Engineer: The target is a DZANK-type domain-containing protein from Pyramidobacter.

Target sequence: MRKKIVTCLLLLALAASAAQARSYIAQLCSNCAFGDRRRYCVKCGAYTFDKGVPARLCENCGFGDRWRYCVKCGAYTFGRGAPAVLCENCGFGDRKKHCLKCGRYLFD

Starting binder: SIPEFFRLRRQVQEAAMDLETATYWAEYEAREAGRPPGGYSSAAMREVIEKAARVAELEAQMFRVLLELYNEPN

Co-folded model of the target and the binder:
Amino acid sequence: MRKKIVTCLLLLALAASAAQARSYIAQLCSNCAFGDRRRYCVKCGAYTFDKGVPARLCENCGFGDRWRYCVKCGAYTFGRGAPAVLCENCGFGDRKKHCLKCGRYLFD
Amino acid sequence: SIPEFFRLRRQVQEAAMDLETATYWAEYEAREAGRPPGGYSSAAMREVIEKAARVAELEAQMFRVLLELYNEPN
Repeated sequence: MRKKIVTCLLLLALAASAAQARSYIAQLCSNCAFGDRRRYCVKCGAYTFDKGVPARLCENCGFGDRWRYCVKCGAYTFGRGAPAVLCENCGFGDRKKHCLKCGRYLFD
Repeated sequence: SIPEFFRLRRQVQEAAMDLETATYWAEYEAREAGRPPGGYSSAAMREVIEKAARVAELEAQMFRVLLELYNEPN
């Protein structure tokens, strides 16, 4: 029993060590990110002064090619868009650990 | 302890997310500055290295806890 439990924990540890993201960085297209626009919180509009944390999409909301679309206007980013950011309040603590679109907790 | 293992595992996951975030910012910044792939600024490079070191540190702690659990008497 105990050796089986440790074997299961080893598999969980190795999965965590793979550094596989189960989420996607939410992106803005070049137009929505032009100039200072990229520095405003994607949720509340507050200016972040480059202190914003990137918002994320869960594996369902970012599935396939969905993560490559601008979260503001829907234009395709080719996976190279500016991070859509949250201000310190909207990204406080555990808030940054939830999907921007559906609110699902990002860790298993 | 088992709870300590799960606490560390979550910290590894969070640190790995922070590393991914720092790496994405570094690449984005490099592209916007017209630099080749991997041409991070000194500040971005420092942050990426620091986040990677944090992941490694937490991983080592997690595996040490696992080894202690394996070695505990029944």

Analyst: Every structure and outcome here is a model's prediction, plausible but not confirmed by measurement.

Engineer: What do Ala16Arg and Glu59Met do to the starting binder?

Analyst: The mutant scores about level with it, so the start remains the parent. Arg16 reaches target Ala19, where alanine has no steady contact. Met59 still touches target Ser17 but gives up glutamate's hydrogen bond to it.

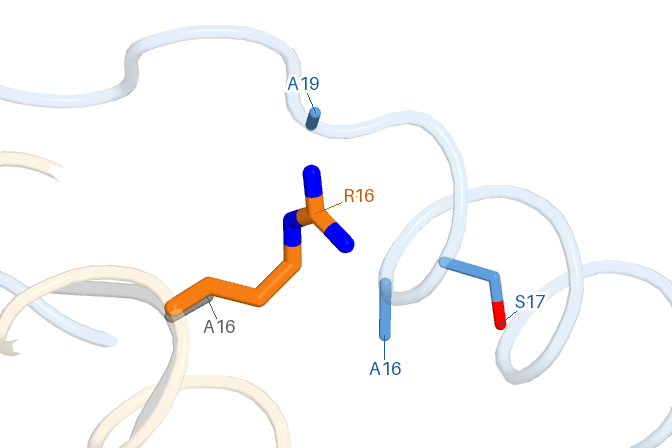
Ala16Arg, with the old side chain gray, the new one orange, and target Ala16, Ser17 and Ala19 blue. Dashes in these pictures mark polar contacts in a single prediction; the text goes by what most predictions agree on, which may be fewer bonds.

Engineer: And Gln13Gly with Glu14Ile, on the first helix?

Analyst: That scores below the parent. Glycine loses the hydrogen bond to target Asp108 and most of the contact with Phe107, and it generally weakens helices. Ile14 still lies against target Lys97 and Phe107 but has no charge to form the salt bridge with that lysine.

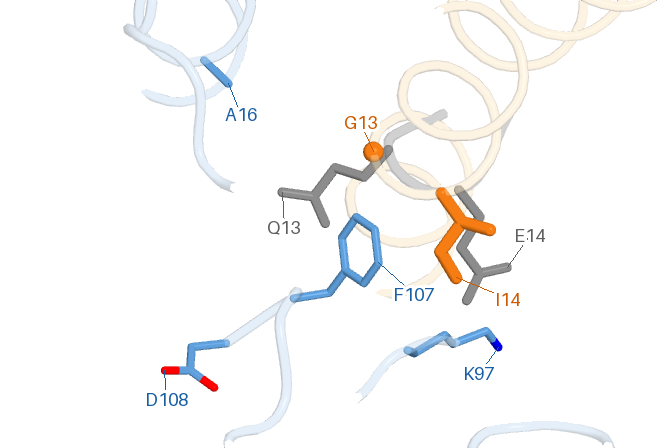
Gln13Gly and Glu14Ile, with target Lys97, Phe107 and Asp108.

Engineer: How about Trp25Leu and Glu59Gln?

Analyst: This mutant scores above the parent, and both edits carry forward. Leu25 loses target Val85 but still covers Pro54 and Pro83, suggesting that a smaller hydrophobic side chain suffices for those rings. Gln59 hydrogen-bonds to the backbone of target Ser17, a residue that binder Phe63 now also touches. Either edit could explain the gain.

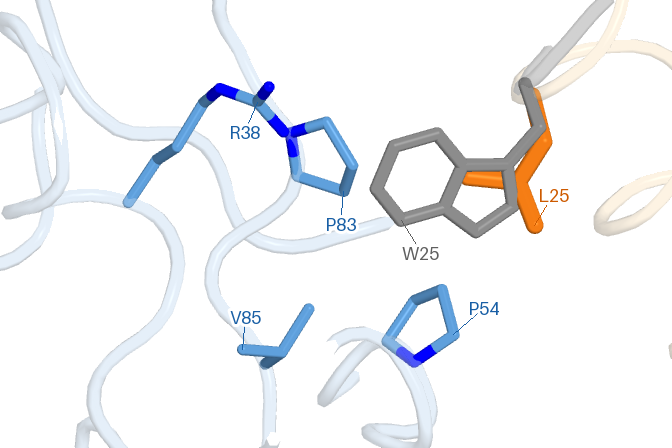
Trp25Leu, with target Pro54, Pro83 and Val85.

Engineer: What comes of Glu14Asp with Tyr28Trp?

Analyst: It scores far below the parent. The shorter Asp14 keeps the salt bridge to target Lys97 but no longer reaches Phe107, and binder Arg10 loses target Phe107 and Asp108. Trp28 trades target Gly81 for Arg38. The loosening around target Phe107 is a plausible cause.

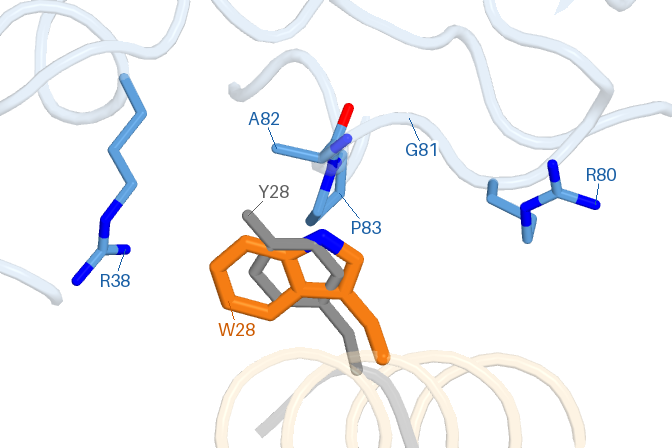
Tyr28Trp, with target Arg38, Gly81, Ala82 and Pro83.

Engineer: Ala16Tyr and Met62Gly?

Analyst: The mutant roughly ties with the parent, which stays. Position 16 moves from target Ala19 to Ala18, while Gly62 loses methionine's contact with target Ala13 and only grazes Leu14. The binder shifts, its Phe5 and Phe6 finding other target leucines, which may compensate.

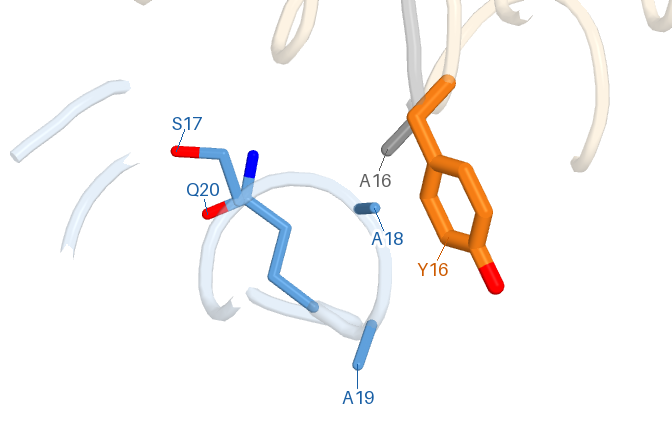
Ala16Tyr, with target Ser17, Ala18 and Ala19.

Engineer: What about Ile2Val with Tyr24Gln?

Analyst: It scores far below the parent, and the model cannot place the binder reliably. In the parent, Ile2 only brushes target Leu9, whereas Tyr24 rests on target Ile25 and hydrogen-bonds to Gln27 and the Gly81 backbone. Losing the tyrosine is the likelier cause.

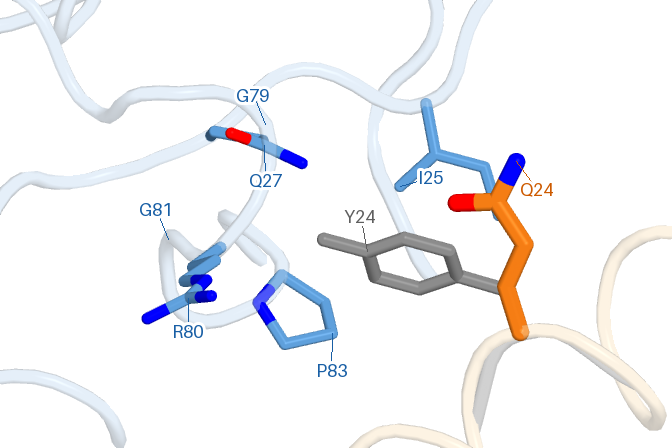
Tyr24Gln, with target Ile25, Gln27 and Gly81.

Engineer: And Gln13Met with Tyr24Thr?

Analyst: This one also scores far below the parent. Met13 preserves the contact with target Phe107. Thr24 still touches target Ile25 but makes neither of tyrosine's hydrogen bonds, probably because its hydroxyl sits too close to the helix to reach.

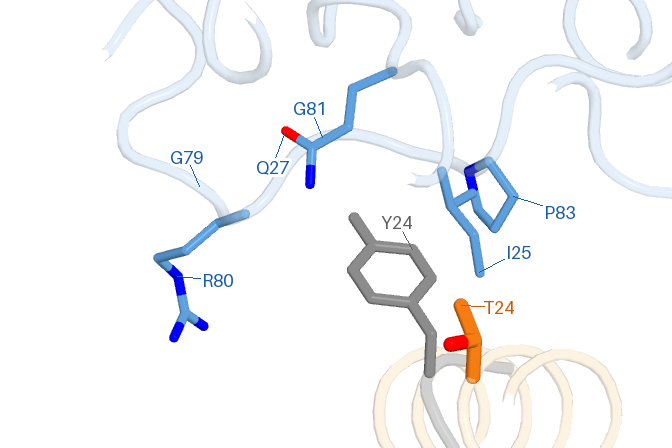
Tyr24Thr, with target Ile25, Gln27 and Gly81.

Engineer: How do Glu20Phe and Tyr28Phe fare?

Analyst: Together they score far below the parent. Phe28 keeps tyrosine's contacts with target Gly81, Ala82 and Pro83. Phe20 exchanges the salt bridge to target Arg56 for contact with Ile25. That lost charge looks the likelier problem, even though binder Asp18 now pairs with the arginine.

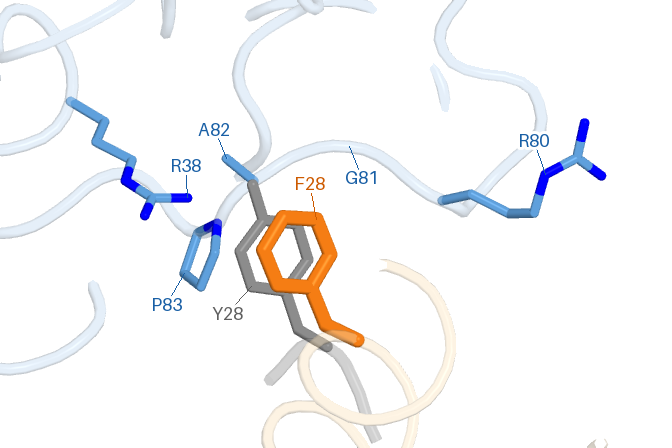
Tyr28Phe, with target Gly81, Ala82 and Pro83.

Engineer: Thr21Leu and Glu32Arg?

Analyst: The mutant scores far below the parent. Leu21 adds hydrophobic contact with target Val53, Pro83 and Val85 but sacrifices threonine's hydrogen bond to Arg56. Binder Arg10 also loses target Tyr105, Phe107 and Asp108. Position 32 has no steady contact before or after. The extra packing seems a poor trade for those polar links.

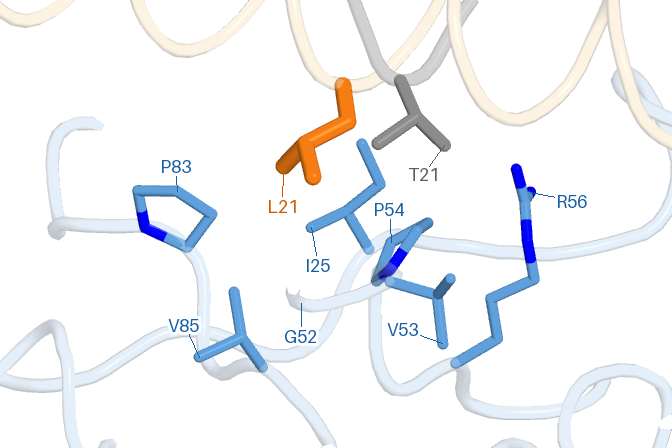
Thr21Leu, with target Val53, Pro54, Arg56, Pro83 and Val85.

Engineer: What if the edits are Thr21Gln and Arg31Gln?

Analyst: They score far below the parent, with no trustworthy binding geometry. The parent's Thr21 touches target Pro54 and hydrogen-bonds to Arg56. Its Arg31 lies along target Arg80 and bonds to that backbone despite the like charges. Without a reliable structure, the contacts cannot say which edit matters.

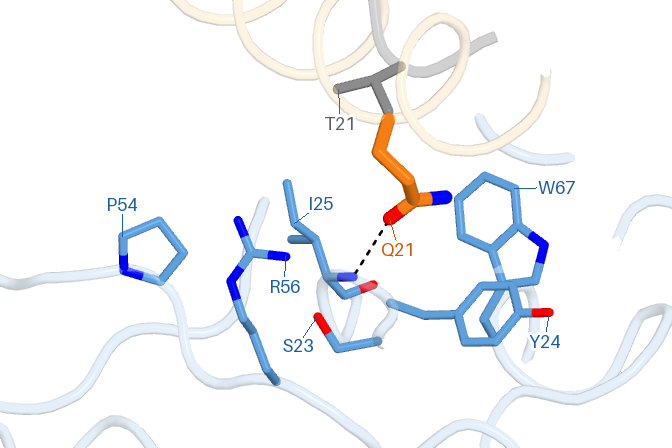
Thr21Gln, with target Ile25, Pro54 and Arg56.

Engineer: On the second helix, what do Val55Thr and Leu69Gln do?

Analyst: The result is about even with the parent, so neither is kept. Position 55 loses a faint contact with target Ala19, and position 69 goes from skimming target Val6 and Leu9 to skimming Arg2 and Val6. Such marginal side chains appear to tolerate polar replacements.

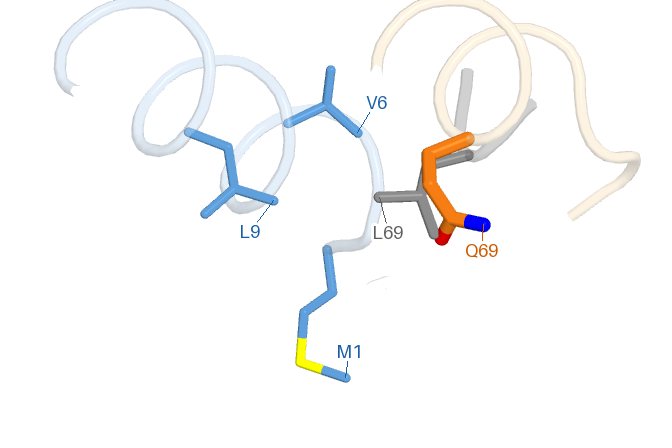
Leu69Gln, with target Met1, Val6 and Leu9.

Engineer: And Phe5Val with Tyr70Gln?

Analyst: That scores above the parent and takes its place. Val5 gives up target Leu9 and Ala13, while position 70 leaves target Lys3 and Val6 and bonds to Lys4 through its own backbone. The complex rearranges, bringing binder Phe6 onto target Leu11 and Leu14, and binder Arg9 into a hydrogen bond with the Leu14 backbone. The benefit may come from this new fit more than from either new side chain.

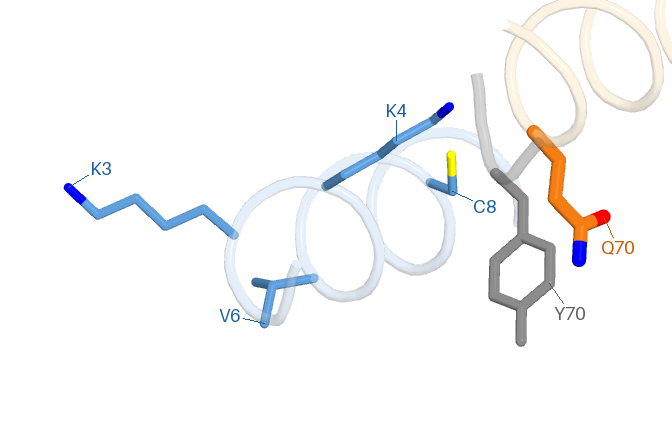
Tyr70Gln, with target Lys3, Lys4 and Val6.

Engineer: How does Tyr24Gln do alongside Leu66Trp?

Analyst: It scores far below the parent, and the binder's placement becomes uncertain. Tryptophan could crowd the spot where Leu66 meets target Leu11 and Leu12. But both mutants carrying Gln24 behave this way, which points to the loss of tyrosine's hold on target Ile25, Gln27 and Gly81.

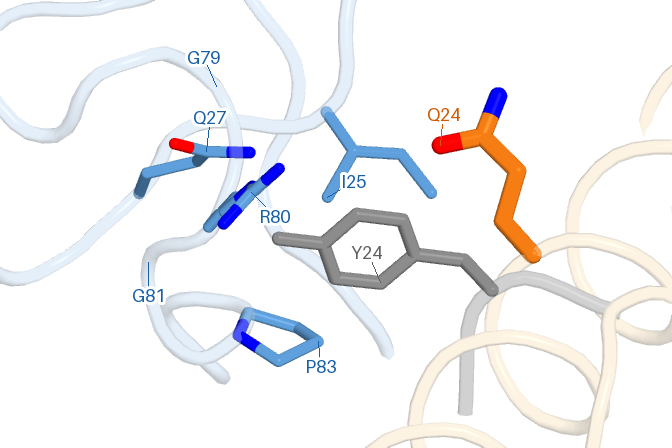
Tyr24Gln, with target Ile25, Gln27, Gly81 and Pro83.

Engineer: What about Glu20Asp with Tyr28Trp?

Analyst: The pair scores above the parent and is carried forward. Asp20 retains the salt bridge to target Arg56 and adds contact with Ala21. Trp28 leaves target Gly81, keeps Ala82 and Pro83, and extends its larger ring to Arg38. Binder Thr21 also gains target Ile25. This hints that Glu14Asp is the liability in the earlier Tyr28Trp mutant, although the parents differ.

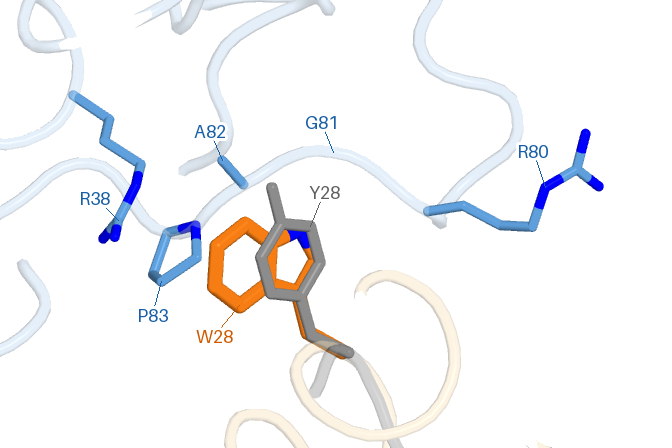
Tyr28Trp, with target Arg38, Ala82 and Pro83.

Engineer: Tyr24Arg and Val55Leu?

Analyst: This mutant scores far below the parent and yields no dependable arrangement. Val55 hardly reaches target Ala19, so suspicion falls on position 24. Arginine has length and hydrogen-bond donors, but its flexible, charged chain probably cannot replace a rigid ring against target Ile25 and Gln27.

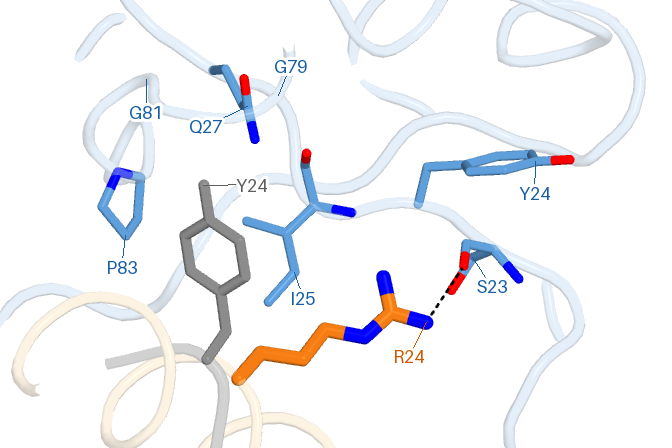
Tyr24Arg, with target Ile25, Gln27 and Gly81.

Engineer: What happens with Arg9Met and Glu14Leu?

Analyst: They score far below the parent. Met9 settles against target Leu9, Leu12 and Ala13, losing arginine's salt bridge to Asp108 and hydrogen bonds to Ser17 and the Leu14 backbone. Binder Leu14 touches target Lys97 and Phe107 without a salt bridge. The binder shifts, and its Arg10 loses its hydrogen bonds too. Hydrophobic contact apparently cannot replace this polar network.

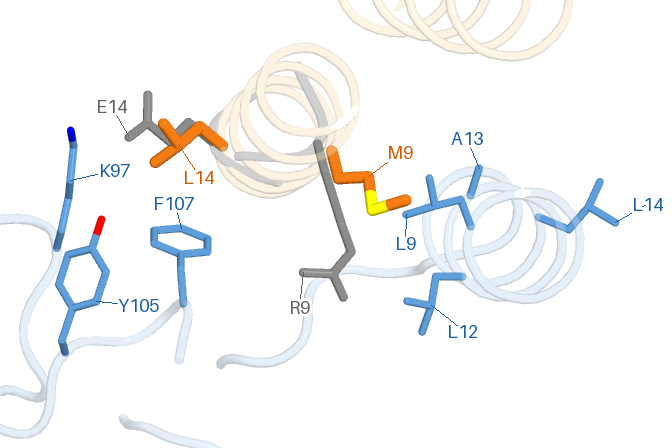
Arg9Met and Glu14Leu, with target Leu9, Leu12, Ala13, Lys97 and Phe107.

Engineer: And Val12Tyr with Tyr24Ser?

Analyst: It scores below the parent. Tyr12 loses valine's contact with target Ala18 and Ala19. Ser24 scarcely meets target Ile25 and drops the hydrogen bonds to Gln27 and Gly81. The binder moves, and its Arg9 loses the salt bridge to target Asp108. Both edits may contribute.

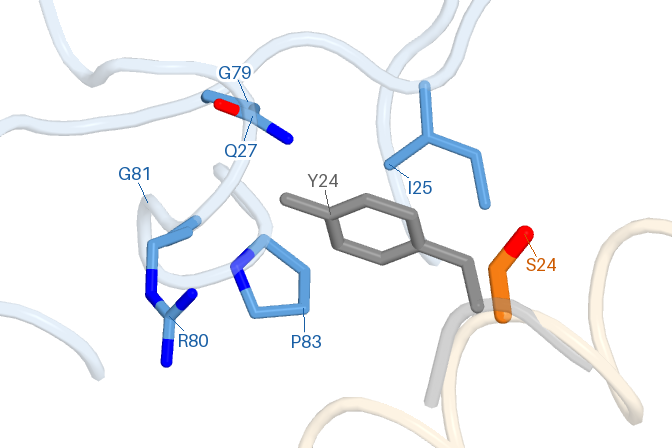
Tyr24Ser, with target Ile25, Gln27 and Gly81.

Engineer: Which design is best overall?

Analyst: The one carrying Phe5Val, Glu20Asp, Trp25Leu, Tyr28Trp, Glu59Gln and Tyr70Gln. It scores far above the start, and its interface is predicted with confidence.

Its sequence: SIPEVFRLRRQVQEAAMDLDTATYLAEWEAREAGRPPGGYSSAAMREVIEKAARVAELQAQMFRVLLELQNEPN

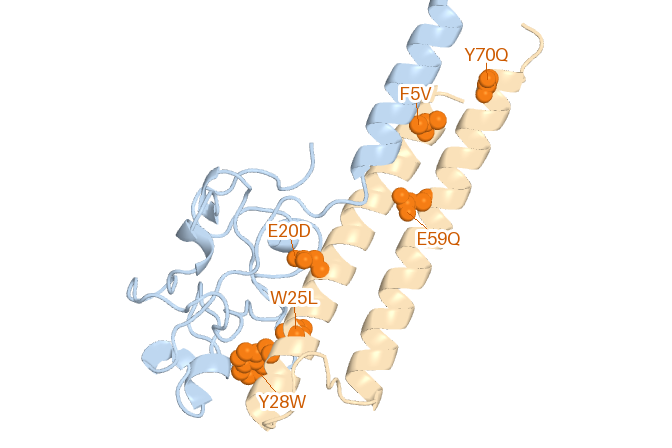
The whole complex, with the target pale blue, the binder pale orange and side chains that differ from the start as orange spheres.

Engineer: What does this target want from a binder?

Analyst: The edits come in pairs, so individual roles are inferred. The predictions favor a first helix that opens with a polar network: Arg9, Arg10 and Gln13 engaging target Asp108, Arg10 also reaching target Tyr105, and Glu14 spanning target Lys97 and Phe107. Further along, they favor an acid at 20 and threonine at 21 for target Arg56, and most consistently Tyr24 for target Ile25, Gln27 and Gly81. Leucine at 25 and an aromatic ring at 28 cover target Pro54 and Pro83. Hydrophobic Phe6, Phe63 and Leu66 meet the target's leucine-rich helix, though that fit shifts between mutants.

The predictions disfavor replacing binder Tyr24, enlarging Thr21, shortening Glu14, or making the charged positions 9, 14 and 20 hydrophobic. Binder positions 16, 55, 62 and 69 look more forgiving.